# Shaping an antibody interface against a DUF7793 protein

A phenylalanine, set among leucines, an isoleucine and a methionine on a helical surface, marked the site studied here. The target was a DUF7793 domain-containing protein from Saprospira, and the binder was an antibody Fv. All structures and binding outcomes described here were computed, not measured.

Target sequence: MDELQKLGETQNSVFFLSVDGIIYIKTVNSMPLTKEVMQENFELVQKISLDLGRPLKVFAESSKMQRLNRCAREYMRSEEAKSYDQYVVGSALLTPNQLSKMLGNFIIGLRKQARPIKVFTNEVAALDWLKAL

Starting design: VH: QVQLVQSGAEVKKPGSSVKVSCKASGGTFDDYAFSWVRQAPGQGLEWMGGIFVMYDIANYAQKFQGRVTITADESTSTAYMELSSLRSEDTAVYYCARSDLGGEHFDYFDVWGQGTMVTVSS VL: QSVLTQPPSVSGAPGQRVTISCTGGNSNIENYFNVHWYQQLPGAAPKLLIYGNNNRASGVPDRFSGSQSGTSASLAITGLQADDEADYYCQSLDAKTFRKFFGGGTQLTVL

Numbering runs sequentially along each chain, and binder residues are labelled heavy or light. That phenylalanine, target F106, lay against heavy N59 and light F98. Nearby, target L99, M102, L103, I107 and L110 met the antibody loops CDR-H2, H3, L1 and L3, while heavy D31 and E74 paired with target arginines. Each candidate was built from the template, the best design up to that point, and compared with it.

## CDR-H2 and its surroundings

Heavy D30K and heavy Y55R gave a candidate whose predicted affinity came out behind the template's. Heavy Y55 had rested against target L68 and I107, whereas the arginine lay against target D51 in a different pose. Heavy D30 had grazed target R67 and R73, and the lysine found no lasting partner. Positive charge may have been ill suited to a hydrophobic patch bordered by arginines.

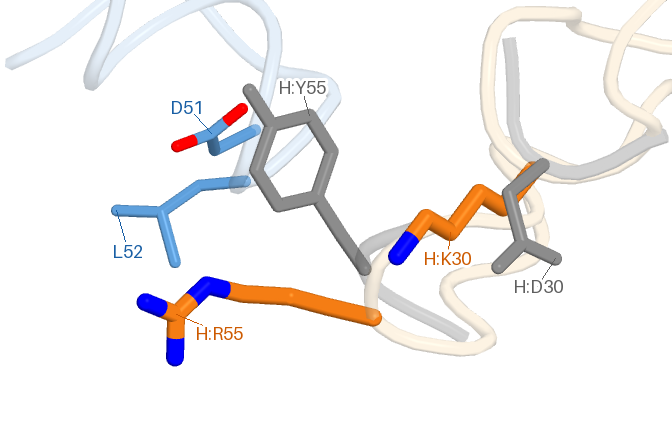
Heavy Y55R and D30K, with the old binder laid onto the new pose, showing old side chains in gray, new ones in orange, and target D51 and L52 in blue. Here and below, any dashes link polar atoms that lie close in one sampled model; the text goes by what most predictions agree on, which may be fewer bonds.

With heavy Y55I, heavy N59A and light L93K, predicted recognition of the target was far poorer. Heavy Y55 had contacted target L68 and I107, heavy N59 target F106, and light L93 target M102. The candidate could not be placed reliably. Shrinking side chains and adding a charge along a nonpolar surface could each have contributed.

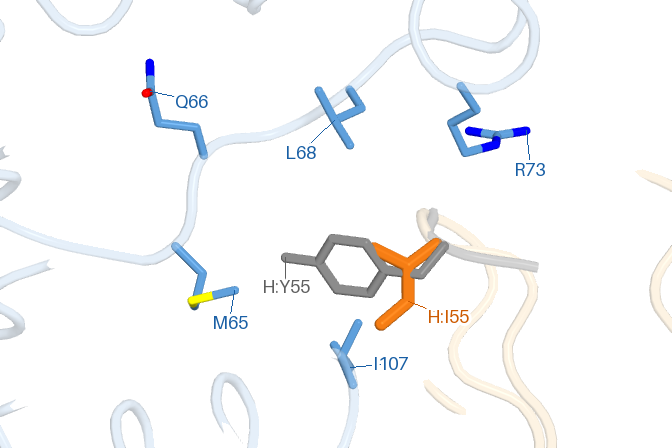
Heavy Y55I, laid onto the earlier design's pose, with target M65, Q66, L68, R73 and I107.

## CDR-H3 and the target's loops

For heavy E104Y with light F33Y, the prediction was weakened binding. Heavy E104 had only brushed target N97 and L99, and the tyrosine settled against N97. Light position 33 made no sustained contact with either ring. These contacts did not explain the decline.

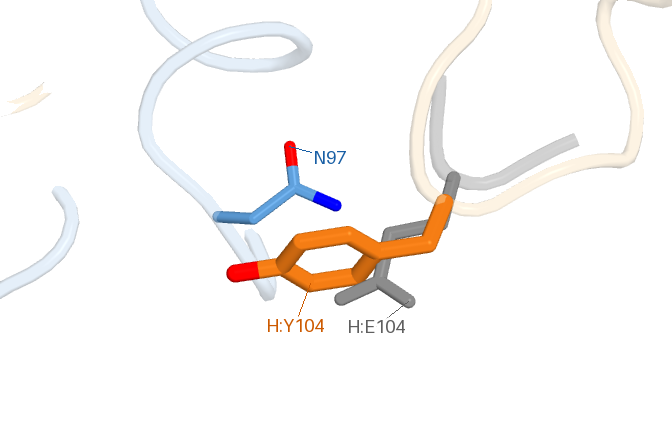
Heavy E104Y beside target N97.

Heavy G102L, heavy E104Y and light A95V together put modelled affinity ahead of the template's, and all were carried forward. Where the glycine had made no stable contact, heavy L102 lay against target M65 and R67. Heavy Y104 exchanged the glutamate's glancing contacts for target M65 and S100, and light V95 met target M102 as the alanine had.

Leucine and tyrosine can both cover a methionine, so a better fit around target M65 plausibly helped, although no mutation was tested alone. The gain came even though heavy F106 lost contact with target S100, light Y32 with target Q98, and light F98 with target L99.

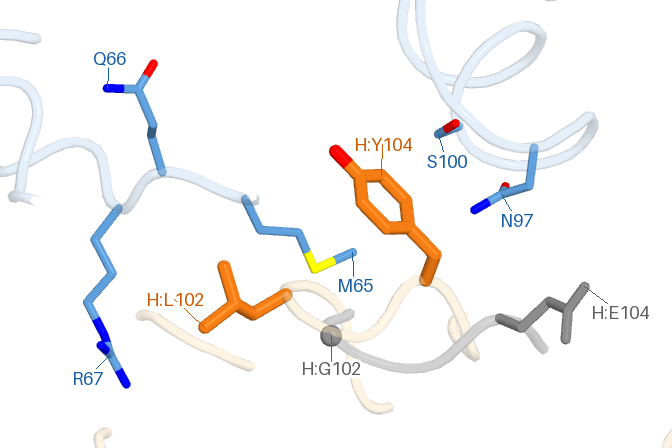
Heavy E104Y and G102L with target M65, Q66, R67, N97 and S100, the old binder laid onto the new pose.

## The hydrophobic helical face

In the candidate carrying heavy I57L and light L93F, computed recognition was poorer. Heavy L57 kept the isoleucine's contacts with target I107 and L110 and added target F106. Light F93 pressed against target L99, which the leucine had only skimmed, and heavy Y55 reached target L103. The added contacts did not account for the result, a reminder that touching more of a target need not mean fitting it better.

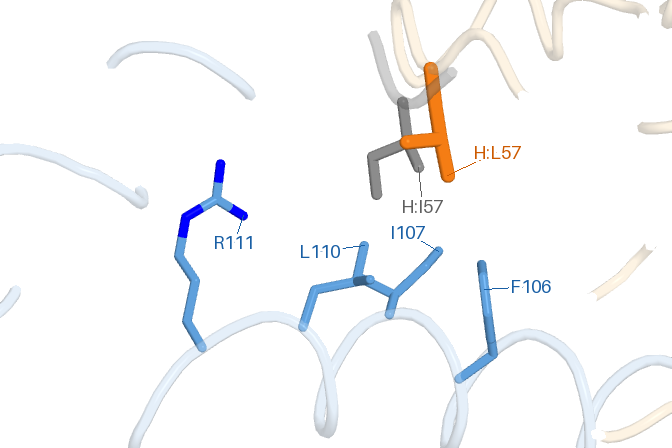
Heavy I57L with target F106, I107, L110 and R111.

Heavy D107E and light L93I were predicted to weaken binding. Heavy position 107 stayed against target L99 despite the extra methylene, while light position 93 lost its faint contact with that leucine. Both mutations preserved chemical character, suggesting that length or branching mattered here.

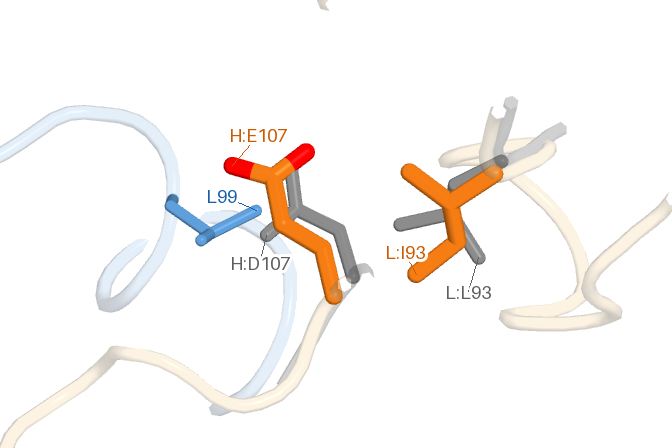
Heavy D107E and light L93I with target L99.

The expected affinity of the heavy I57L, light L93P candidate fell far behind the template's. Heavy I57 had met target I107 and L110, and light L93 had grazed target L99, but no dependable pose emerged after mutation. This candidate differed from the earlier heavy I57L candidate only in having proline instead of phenylalanine at light 93, which implicated proline in the steeper drop. Its constrained backbone may have distorted CDR-L3.

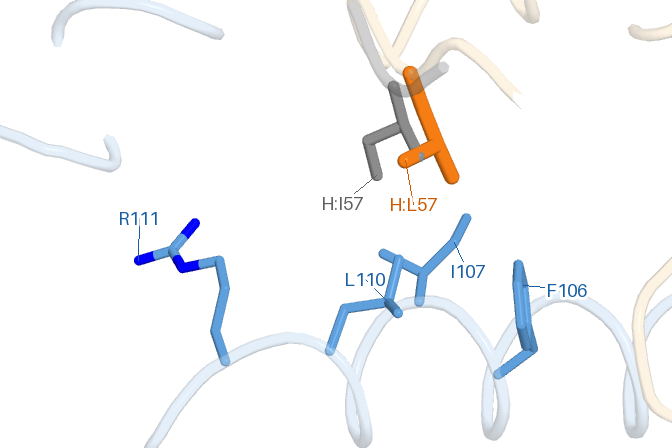
Heavy I57L shown with target F106, I107, L110 and R111.

## The edges of the site

With heavy S99G and heavy L102D, modelled recognition was poorer. Heavy D102 traded the leucine's contacts with target M65 and R67 for salt bridges to target K64 and R67, and heavy M54 came away from target L68. Heavy position 99 had no lasting contact before or after. Exposed salt bridges may not have repaid the lost nonpolar contact, or glycine may have loosened the loop.

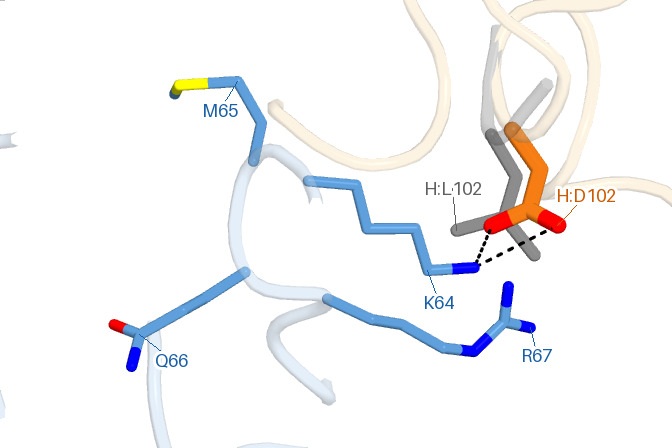
Heavy L102D with target K64, M65, Q66 and R67.

For heavy D30S with light Y32F, predicted binding improved, and this candidate became the template. Neither new residue held a steady contact, although light Y32 had lain against target L99 and M102. Elsewhere, heavy Y55 gained target L103, heavy I57 target F106, and light F33 target Q98. Removing a charge and a hydroxyl may have let the interface settle differently, but their separate effects were unknown.

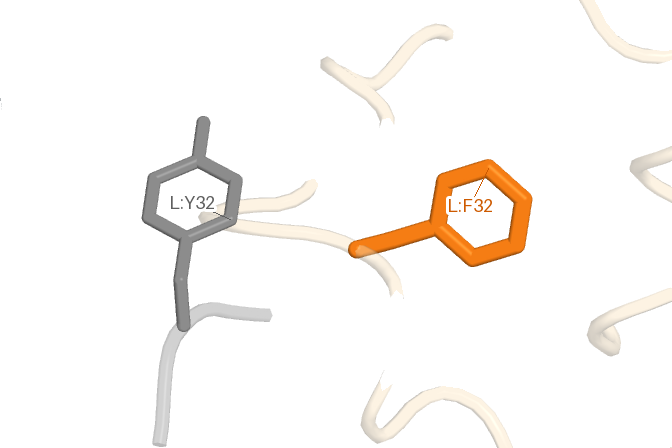
Light Y32F, the old binder laid onto the new pose, with no target residue near enough to be drawn.

## CDR-H3 and the light-chain loops

Heavy F52N, L102R and F106P left predicted affinity far behind the template's. Heavy F52 had covered target L103, heavy F106 target L99 and L103, and heavy L102 target M65 and R67. No trustworthy complex was obtained. Lost aromatic surface, a proline within CDR-H3 and a positive charge near target R67 were all possible causes.

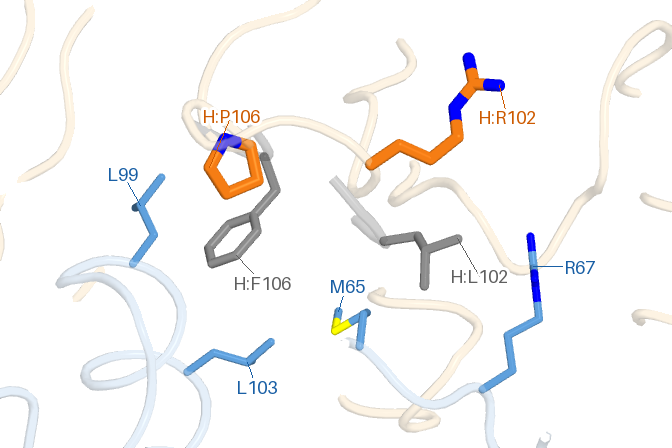
Heavy F106P and L102R, laid onto the earlier design's pose, with target M65, R67, L99 and L103.

In the heavy Y104W, light F98K candidate, computed recognition was much poorer. The tryptophan kept target M65 and S100 but lost N97, and the lysine kept target M102 and F106 but lost L103. Light F33 also left target Q98, although heavy F52 gained target F106. Replacing a ring with a charge amid hydrophobic residues seemed the likelier cost, though the bulkier tryptophan could have shared in it.

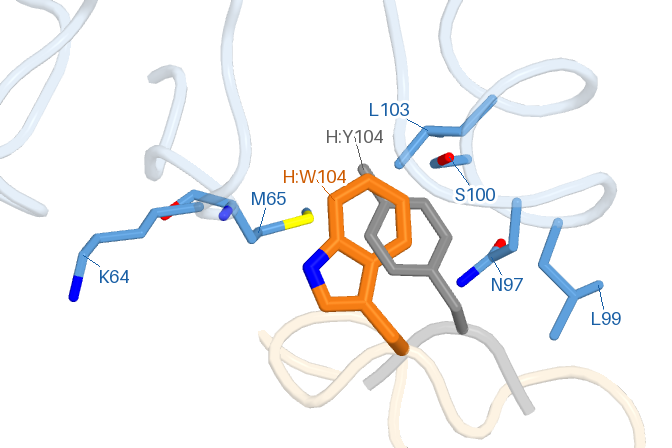
Heavy Y104W with target K64, M65, N97, L99, S100 and L103.

Heavy N59V, heavy L102I and light F33M were predicted to weaken binding greatly. Heavy V59 still met target F106, and heavy I102 still met target M65 and R67. Light M33, however, merely brushed target L99, where the ring had covered both Q98 and L99. Heavy Y55 lost target L103 and heavy I57 lost target F106, while heavy Y104 gained target P96. Hydrophobic character alone was apparently insufficient without a matching shape.

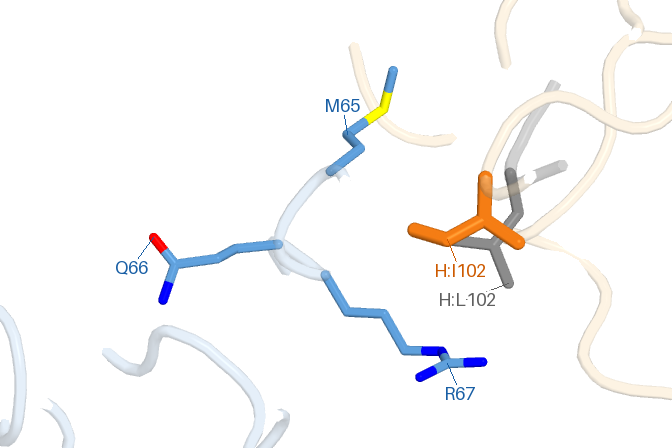
Heavy L102I with target M65, Q66 and R67.

With heavy L102E and light F33L, modelled affinity came out far behind the template's. The glutamate scarcely reached target M65 and R67, against which heavy L102 had rested. Light L33 retained the ring's contacts with target Q98 and L99, but heavy Y55 lost target L103. As with aspartate, an acid seemed a poor partner for the methionine, though the light mutation could also have mattered.

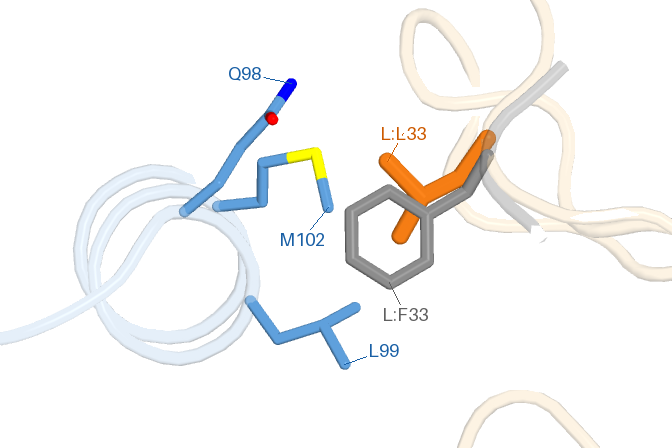
Light F33L with target Q98, L99 and M102.

In the candidate combining heavy F106V and light L93F, predicted recognition was poorer. The smaller valine kept target L103 but gave up L99, while light position 93 moved from target M102 to L99. Light F98 also gained target L99, and heavy F52 gained target F106. However, heavy I57 and N59 lost target F106, and heavy Y55 lost target L103. A ring added on the light chain apparently could not replace one removed from the heavy chain.

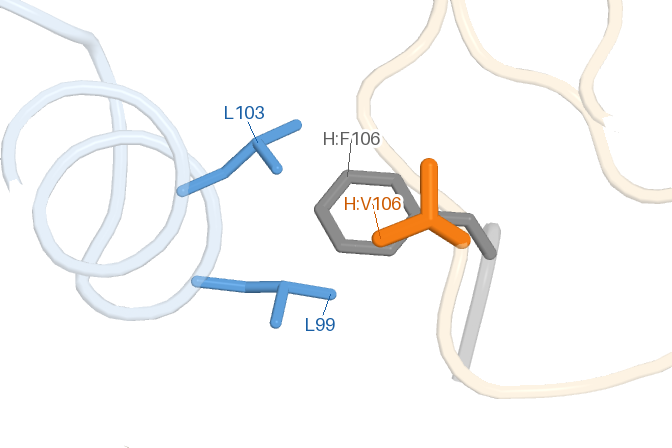
Heavy F106V with target L99 and L103.

For heavy Y104N with light F98W, the prediction was sharply weakened binding. Heavy Y104 had spanned target M65, N97 and S100, and light F98 had nestled among target M102, L103 and F106. The new pose was too uncertain to interpret. Asparagine may have been too small for its place, or tryptophan too large.

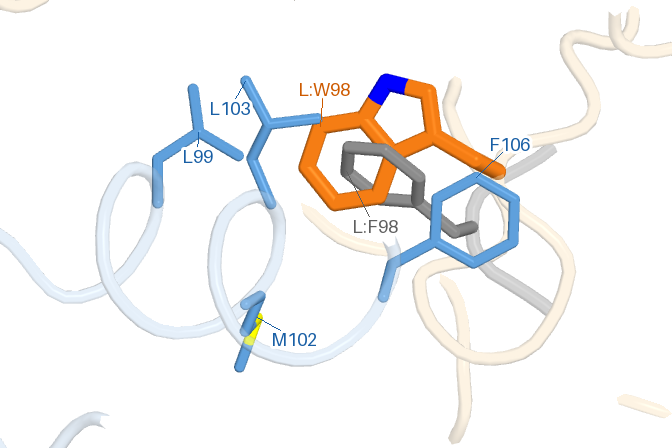
Light F98W, laid onto the earlier design's pose, with target L99, M102, L103 and F106.

## The arginine border and CDR-L1

The computed affinity of the heavy D31Y, heavy D56A candidate came out about even with the template's, and neither mutation was kept. Heavy Y31 replaced the salt bridge to target R67 with a hydrogen bond and close side-chain contact. Heavy A56 rested against target R73, which the aspartate had only grazed. Arginine offers a broad surface as well as a charge, which may have made the exchange neutral.

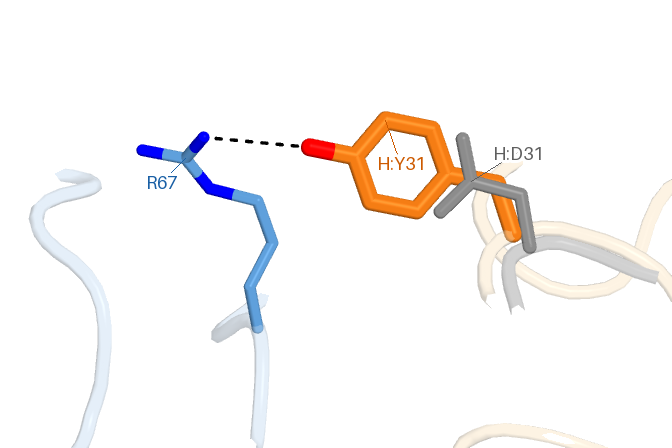
Heavy D31Y beside target R67.

With heavy D56M and light F33Y, predicted recognition was better, and both mutations entered the template. Heavy M56 only brushed target R73, as the aspartate had, and light Y33 kept the contacts with target Q98 and L99. Heavy L101 newly reached target M65, but the mutated residues' own contacts did not explain the gain. Like heavy E104Y, light F33Y had appeared in both a losing and a winning candidate, so a combination's outcome was no verdict on each member.

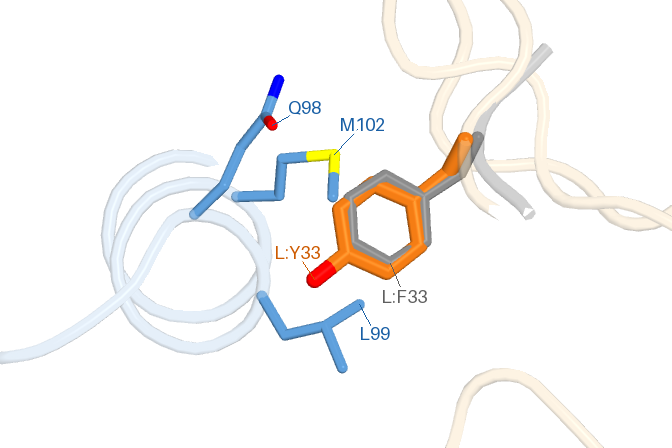
Light F33Y with target Q98, L99 and M102.

## The whole interface

The best design overall carried heavy D30S, D56M, G102L and E104Y, with light Y32F, F33Y and A95V. It was predicted to bind far better than the starting design, and its confidently modelled interface included a hydrogen bond from heavy Y104 to the backbone of target M65.

Final design: VH: QVQLVQSGAEVKKPGSSVKVSCKASGGTFSDYAFSWVRQAPGQGLEWMGGIFVMYMIANYAQKFQGRVTITADESTSTAYMELSSLRSEDTAVYYCARSDLLGYHFDYFDVWGQGTMVTVSS VL: QSVLTQPPSVSGAPGQRVTISCTGGNSNIENFYNVHWYQQLPGAAPKLLIYGNNNRASGVPDRFSGSQSGTSASLAITGLQADDEADYYCQSLDVKTFRKFFGGGTQLTVL

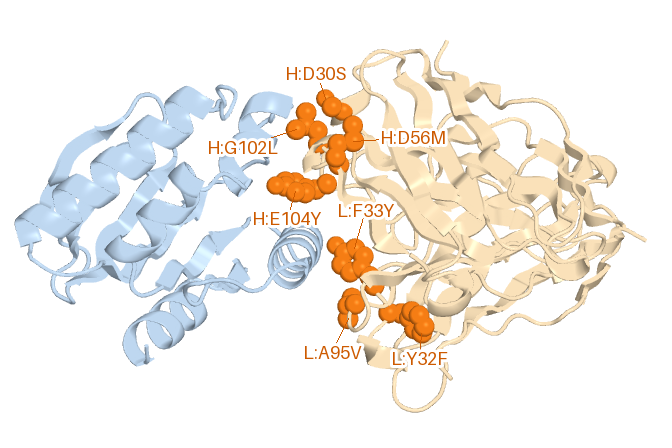
The whole final complex, with the target in pale blue, the binder in pale orange and side chains differing from the start as orange spheres.

The predictions favored a closely fitted, largely nonpolar cover for target L99, M102, L103, F106, I107 and L110. It came from aromatic rings at heavy 52, 55 and 106 and light 33 and 98, supported by aliphatic heavy I57, light L93 and light V95, with short polar heavy N59 and D107 alongside. Around target M65, they favored leucine at heavy 102 and tyrosine at heavy 104. Acidic heavy D31 and E74 paired with target R67 and R73, although the former salt bridge appeared replaceable.

Because mutations always came in groups, the cautions remained inferences. The predictions disfavored candidates that put charge at heavy 55 or 102 or light 93 or 98, removed rings from the aromatic cover, or introduced proline into CDR-H3 or CDR-L3. Every candidate that replaced light L93 or heavy L102 also fared worse, even with isoleucine, suggesting that this surface called for a particular shape as well as hydrophobicity.